# Nanobody mutations against a Nocardia protein

The target is a putative restriction endonuclease domain-containing protein from Nocardia.

Target sequence: MTLSHGSLMTADEFEELDSAAQRISEGLRLEYLNGLLAAKARPDTNHTRVVQWLARFLVPRRSELWLFADRGLRAGRNGGSRVRPDAILAPASAFAGEGEWSDPQPVFMTIEISSRAQHTELRDRLDKPFLYAATGIPLYFLIDRGAAEVSVYSEPEDGRYSTKVTVPFGTDIEIPEPLGVFLATDPLADWL

Starting nanobody, numbered sequentially rather than by an antibody scheme: EVQLVESGGGVVQPGGSLRLSCAASGFTFSKEWMSWVRQAPGKGPEWVSRINNKGSSSYYADSVKGRFTISRDNSKNTLYLQMNSLRPEDTALYYCARWGRDLEDVLSSSQGTLVTVSS

A model of the two together, with the target as the first chain:
């Protein structure tokens, strides 16, 4: 395995570092984004509420798909990145028997719920869309608390999503194929 | 009823090539993301490749990247897998499927087509 130009470490070295960091500081979680380290913000109560709300919305519509929290994915064009989406939508059998850093192949959608920290908001808006598109994940769902908006990115092509639809909290939004559902976002206006 | 019929398997020498086909019926093929899944003797099923509904974006398992090419012809309701530079470890029963199905369900829904790579 040859390191990419500009990479801080190998993906395997990163995984060891992340494991050590968690032992040193309970709840510390790292990401490895295109060869650079980043800290993942701790979820707050509203993260949990939003994830549960999405799960409850999806069950009657796509019961074969599950919403996974607290899972990492191998990501990027060469699989050298390690990301921790706030939630992952995938078939129920996905990730069985896998360690903490899973194969992204079965993933329908990644979800990010922005934190209050400005650097994580920029990462969710600027870095994550390209990383998820380069990974080939069909859908990226961003709940942008700073802008009070929901964005759905779709149609990954050549390392970017070619379609992005943004609505303010409280406006219905379509999550297109391969999911094909309409989502009322009124609860986000109340909570966030 | 949904039917997926694989063909084009056979015996080839290492370094050889094969092209698999999958004829689809019973659903709107042009709206579905499609995949190839394989199962080697004595092993569990493994995802191989995926293609979006338009055929504009393709994704591959690391073990086949650069050697296999997935494609589709929506006018013929047909999915393809071009396999080049074949290796003995590519020996498996190959299945086509609509993407997003559990791998065990894929194995039970069709017969597959056998690819054997040996000298």
């Amino acid at each position: 395995m040859t390191l990419s130009h500009g990479s801080l470490m190998t993906a395997d070295e990163f995984e060891e570092l992340d494991s050590a960091a968690q032992r040193i500081s309970e709840g510390l979680r790292l990401e490895y984004l295109n060869g650079l380290l980043a800290a993942k913000a701790r979820p707050d109560t509203n993260h949990t509420r939003v994830v549960q709300w999405l799960a409850r919305f999806l069950v009657p519509r796509r019961s074969e798909l599950w919403l996974f929290a607290d899972r990492g994915l191998r990501a990027g064009r060469n699989g050298g990145s390690r990301v921790r989406p706030d939630a992952i939508l995938a078939p129920a059998s996905a990730f069985a028997g896998e360690g903490e850093w899973s194969d992204p192949q079965p993933v329908f959608m990644t979800i990010e719920i922005s934190s209050r920290a400005q650097h994580t908001e920029l990462r969710d808006r600027l870095d994550k869309p390209f990383l998820y598109a380069a990974t080939g994940i069909p859908l990226y769902f961003l709940i942008d608390r700073g802008a009070a908006e929901v964005s759905v990115y779709s149609e990954p092509e050549d390392g970017r999503y070619s379609t992005k639809v943004t609505v303010p909290f409280g406006t219905d939004i379509e999550i297109p194929e391969p999911l094909g559902v309409f989502l009322a976002t009124d609860p986000l206006a109340d909570w966030l | 009823e949904v039917q997926l019929v694989e063909s084009g398997g056979g015996v080839v020498q290492p370094g050889g090539s094969l092209r698999l086909s999958c004829a689809a019926s019973g659903f709107t093929f042009s709206k579905e993301w499609m995949s190839w899944v394989r199962q080697a003797p004595g092993k569990g099923p493994e995802w191989v490749s995926r293609i979006n509904n338009k055929g504009s974006s393709s994704y591959y398992a690391d073990s086949v990247k650069g050697r296999f090419t997935i494609s589709r012809d929506n006018s013929k309701n047909t999915l393809y897998l071009q396999m080049n530079s074949l290796r003995p470890e590519d020996t498996a029963l190959y299945y086509c499927a609509r993407w997003g199905r559990d791998l065990e369900d894929v194995l039970s829904s069709s017969q597959g087509t056998l690819v054997t790579v040996s000298s």

All structures and binding effects described here are computed predictions, not measurements.

## CDR3 and CDR1

The first mutant changes tryptophan 99 to phenylalanine and glutamate 104 to leucine, both in the nanobody's CDR3, and is predicted to bind more tightly than the starting design. The starting design cannot be placed reliably on the target. In the mutant, Phe99 rests against the target's Pro106, Phe108 and Pro138, a nonpolar patch that suits an aromatic ring. The binder's Leu104 makes no lasting contact, but neither mutation is tested alone, so the credit cannot be divided. This mutant becomes the best design so far.

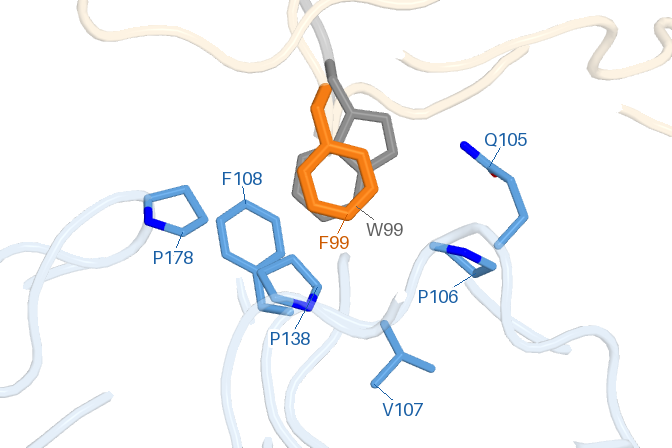
Tryptophan 99 to phenylalanine, with the old side chain in gray, the new one in orange, and target residues including Pro106, Phe108 and Pro138 in blue. Each close-up shows one of several predicted models, with close polar atoms joined by dashes; the text counts only contacts that most of the models share.

In CDR1, tryptophan 33 to valine is predicted to be strongly deleterious. Trp33 lies against the target's Pro138, Pro156 and Pro178, whereas the valine mutant has no dependable binding pose. Proline rings stack well on aromatic faces, and a short, branched side chain probably cannot cover the same surface. Tryptophan stays.

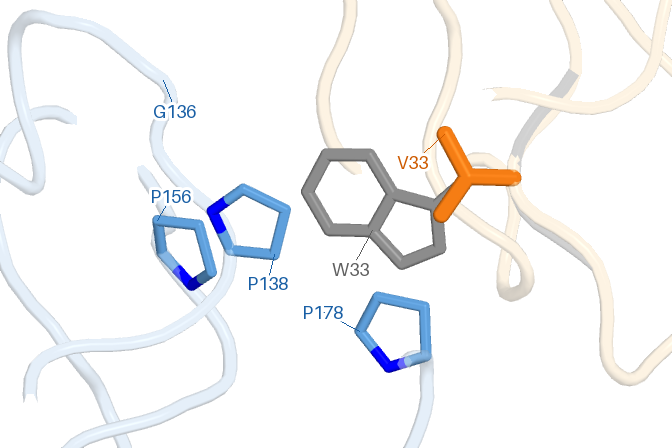
Tryptophan 33 to valine, laid onto the earlier design's pose, with target Pro138, Pro156 and Pro178.

Changing serine 35 to lysine, just after CDR1, along with aspartate 102 to glutamine in CDR3 is predicted to be neutral. Ser35 has no stable contact, and Lys35 only grazes the target's Gln105. Gln102 keeps the aspartate's hydrogen bond to target Ser93, while its packing shifts from that serine to target Pro91. An uncharged amide apparently can supply this bond too, but the pair is not carried forward.

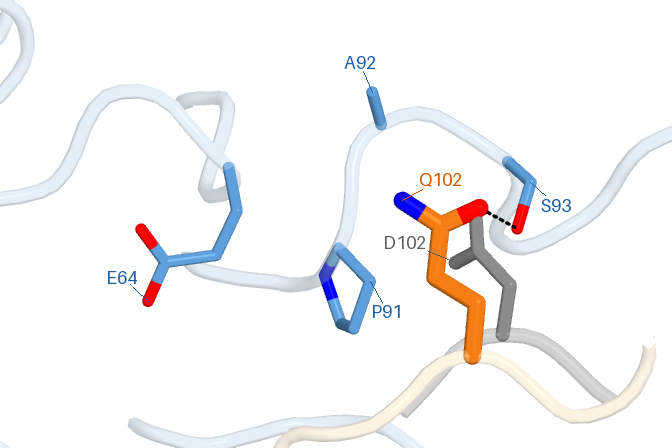
Aspartate 102 to glutamine, with target Glu64, Pro91 and Ser93.

## CDR2 and the target loop around Pro156

Serine 57 to aspartate leaves predicted binding about the same. Ser57 hydrogen-bonds to the backbone of target Pro156, while Asp57 forms a salt bridge with target Arg77. The binder's Tyr59 also loses its hydrogen bond to that backbone and settles against target Thr135, and the binder's Arg50 gains packing with target Gln105. The gains and losses seem to cancel, and serine is retained.

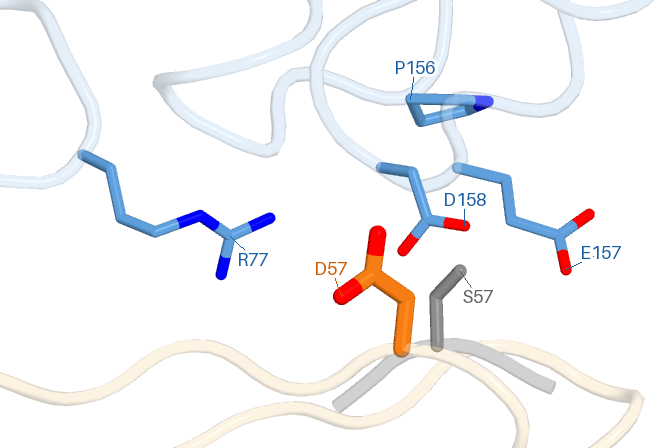
Serine 57 to aspartate, with target Arg77, Pro156, Glu157 and Asp158.

## Along CDR3

With glycine 100 to asparagine, the nanobody is a far poorer predicted binder. Gly100 lightly brushes the target's Pro91 and Phe108, and with asparagine the complex is no longer modelled with confidence. There may be no room for a side chain here, or the loop may need a backbone shape that glycine adopts more easily. The mutation is dropped.

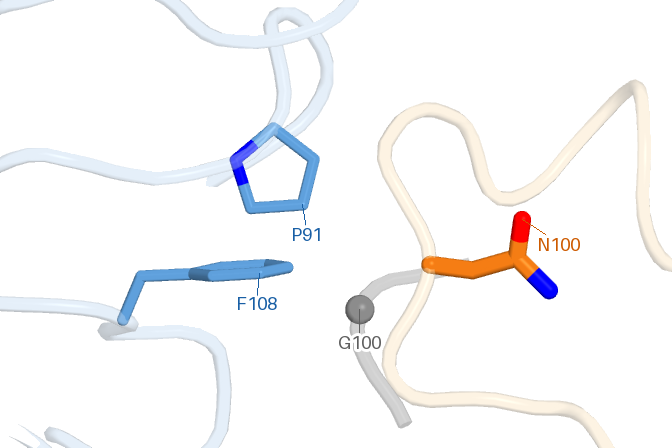
Glycine 100 to asparagine, with target Pro91 and Phe108.

Aspartate 105 to glutamate is computed to be favorable and joins the best design so far. The mutation keeps the negative charge and adds a methylene group. Neither side chain touches the target consistently, so the contacts do not explain the gain.

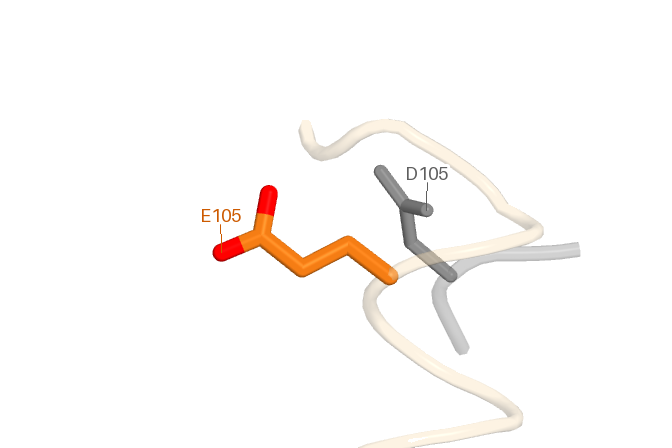
Aspartate 105 to glutamate, with no target residue close enough to draw.

## CDR2 and CDR1

The mutant combining lysine 54 to glutamine and tyrosine 59 to alanine, in the CDR2 region, comes out behind in the prediction. Beforehand, Lys54 just reaches the target's Glu155 and Tyr59 lies over its Gly136; afterward, the nanobody's placement is uncertain. Losing a positive charge near a glutamate could be costly, as could removing a ring that covers exposed backbone, but the two effects are not separated. Neither mutation is kept.

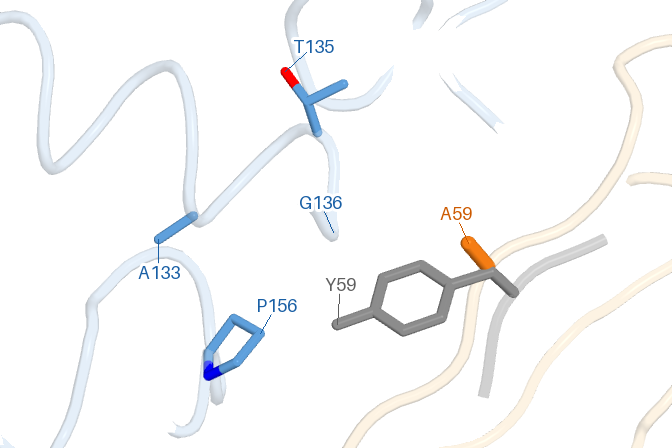
Tyrosine 59 to alanine, with target Thr135, Gly136 and Pro156.

Back in CDR1, tryptophan 33 to tyrosine is predicted to be beneficial. Tyr33 keeps the packing against target Pro138 and Pro178 but gives up the contact with target Pro156. Taken with the valine result, this suggests that an aromatic face matters more than maximum size, although the contacts do not show why the smaller ring does better. Tyr33 is carried forward.

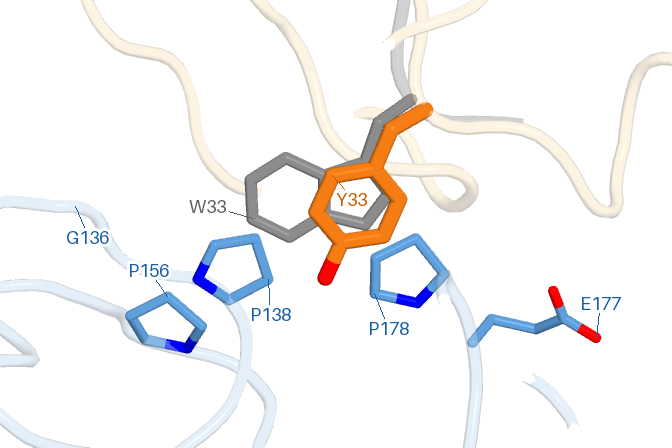
Tryptophan 33 to tyrosine, with target Pro138, Pro156, Glu177 and Pro178.

Next door, the glutamate 32 to serine mutant is predicted to bind more weakly than the best design so far and is set aside. It removes a negative charge beside the binder's Tyr33, but neither residue at position 32 holds a contact with the target, leaving the loss unexplained.

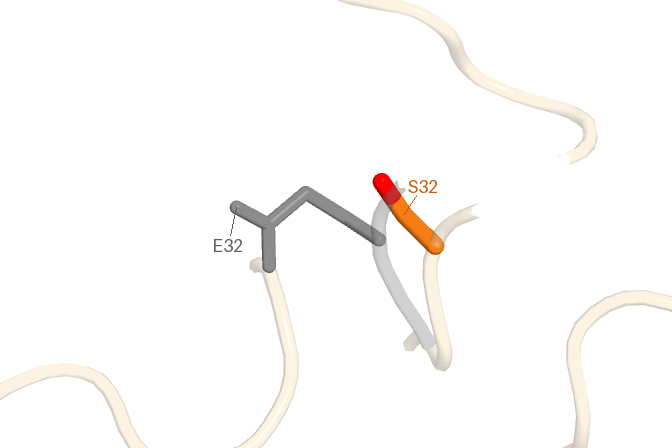
Glutamate 32 to serine, with no target residue near enough to show.

Tyrosine 33 to glycine is computed to be highly unfavorable. The ring that covers target Pro138 and Pro178 is gone, and no convincing pose remains. Glycine may also loosen the loop, but the similar result with valine points to the missing aromatic surface as the likelier cause. Tyr33 stays.

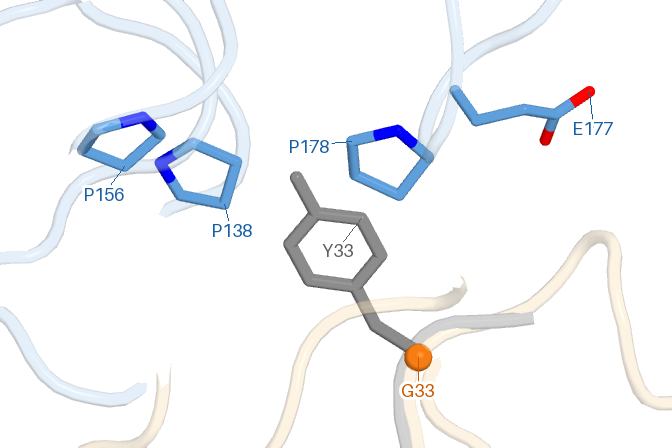
Tyrosine 33 to glycine, superimposed on the earlier design's pose, with target Pro138, Glu177 and Pro178.

## CDR3 and its neighboring loops

A triple mutant, tyrosine 59 to asparagine, phenylalanine 99 to glutamine and glycine 100 to leucine, comes out far behind in the prediction. In the best design so far, Phe99 sits on target Pro106, Phe108 and Pro178, Gly100 skims target Pro91 and Phe108, and Tyr59 grazes target Thr135. The mutant has no well-defined position on the target. A polar amide is a poor match for the nonpolar patch, and leucine may crowd the glycine's site, but no single mutation can be blamed. All three are discarded.

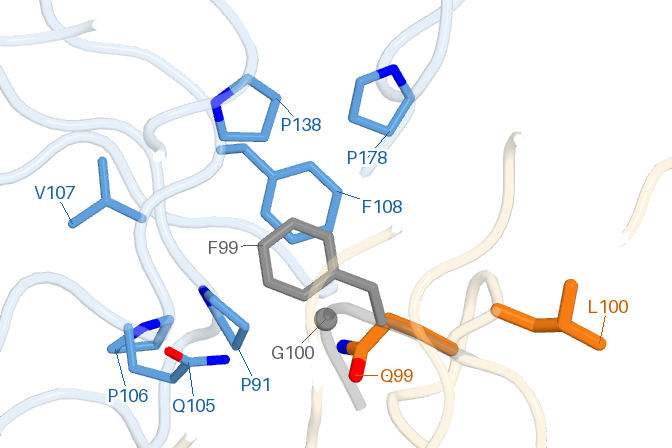
Phenylalanine 99 to glutamine and glycine 100 to leucine, with target Pro91, Pro106, Phe108 and Pro178.

Arginine 101 to isoleucine, in CDR3, gives a much poorer predicted binder and is not adopted. Arg101 makes only glancing contact with the target's Glu64, yet with isoleucine the pose becomes unreliable. So light a contact hardly accounts for so large a loss, and longer-range attraction between the positive charge and this acidic target may be involved.

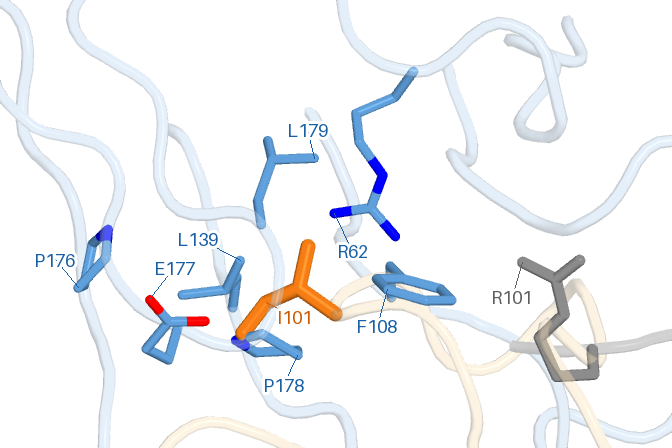
Arginine 101 to isoleucine, laid onto the earlier design's pose, with target Arg62, Phe108, Glu177 and Pro178.

Together, glutamate 32 to serine, arginine 101 to isoleucine and leucine 107 to arginine come out ahead in the prediction. None of the new side chains engages the target steadily, and the light touch on target Glu64 disappears, but the binder's Tyr33 gains packing against target Glu177. The first two mutations are each unfavorable alone, so their effects appear to depend on context. Arg107, near the end of CDR3, may make up for the charge removed at position 101, though it is never tested by itself. All three enter the best design so far.

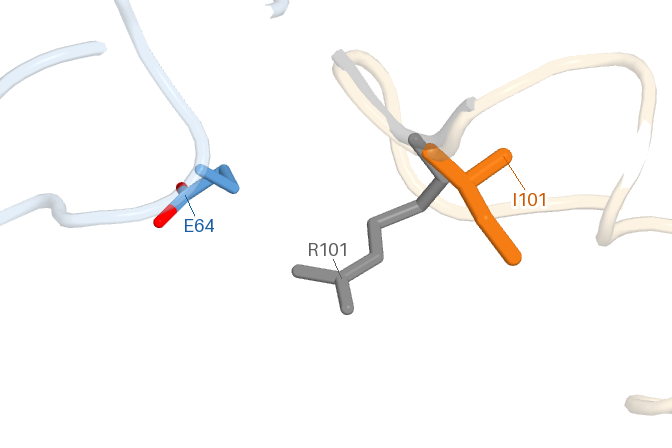
Arginine 101 to isoleucine, with target Glu64.

The combination of serine 32 to glutamate, phenylalanine 99 to tryptophan and glutamate 105 to isoleucine is predicted to be deleterious. Trp99 keeps the phenylalanine's contacts with target Pro106, Phe108 and Pro178 and adds target Val107 and Pro138, but the binder's Asp102 loses its hydrogen bond to target Ser93. Binder positions 32 and 105 have no persistent contact before or after. The larger ring might displace CDR3, although either of the other mutations could be responsible. Broader packing does not guarantee a better prediction, and the mutant is not kept.

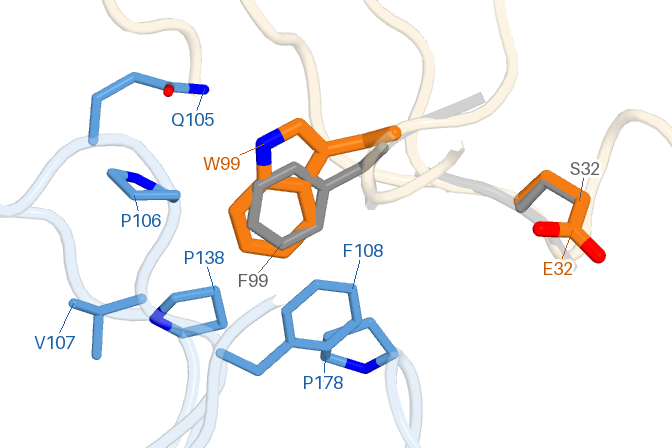
Phenylalanine 99 to tryptophan and serine 32 to glutamate, with target Pro106, Val107, Phe108, Pro138 and Pro178.

A mutant restoring three starting residues, tyrosine 33 to tryptophan, phenylalanine 99 to tryptophan and leucine 104 to glutamate, is predicted to bind far more weakly. Trp33 still meets target Pro138 and Pro178 but not Glu177, Trp99 has the same partners as Phe99, and binder position 104 still lacks a lasting contact. These modest changes do not explain the size of the loss. The result agrees with the earlier gains from the opposite mutations, and the reversions are rejected.

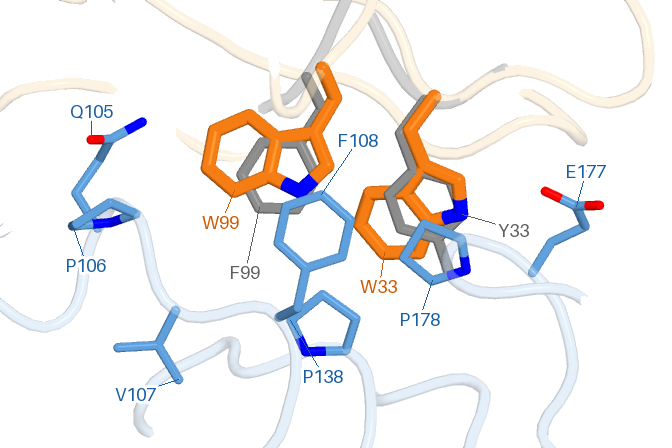
Phenylalanine 99 to tryptophan and tyrosine 33 to tryptophan, with target Pro106, Phe108, Pro138, Glu177 and Pro178.

## The whole interface

The best design overall differs from the start by Ser32, Tyr33, Phe99, Ile101, Leu104, Glu105 and Arg107. It is a far better predicted binder than the starting nanobody, with an interface modelled at moderate confidence.

Final sequence: EVQLVESGGGVVQPGGSLRLSCAASGFTFSKSYMSWVRQAPGKGPEWVSRINNKGSSSYYADSVKGRFTISRDNSKNTLYLQMNSLRPEDTALYYCARFGIDLLEVRSSSQGTLVTVSS

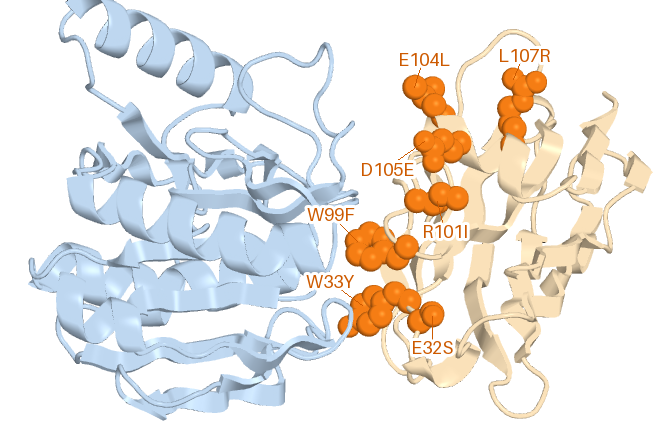
The final complex, with the target in pale blue, the binder in pale orange, and side chains that differ from the start as orange spheres.

The predictions favor aromatic rings on the target's proline-rich, nonpolar surface: tyrosine at binder position 33 against target Pro138, Glu177 and Pro178, and phenylalanine at 99 against target Pro106, Phe108 and Pro178. Tyrosine beats tryptophan at 33 in a direct comparison, while the preference at 99 rests only on combined mutations. Glycine is favored at binder position 100.

Mostly polar contacts surround this core. The binder's Asn52 and Lys54 meet target Glu155 with a hydrogen bond and a salt bridge, respectively, and the binder's Ser57 and Tyr59 hydrogen-bond to the backbone of target Pro156. That tyrosine also covers target Gly136, whose backbone accepts a hydrogen bond from the binder's Arg50 as it lies against target Pro138. The binder's Trp47 rests on target Gln105, and position 102 supplies a hydrogen-bond partner for target Ser93.

The predictions disfavor small, nonaromatic residues at binder position 33, added bulk at 100, replacing Lys54 and Tyr59 together, and exchanging Arg101 for isoleucine on its own. Binder positions without lasting contacts, such as 32 and 105, also shift predicted binding, so they are best judged in the context of the whole sequence.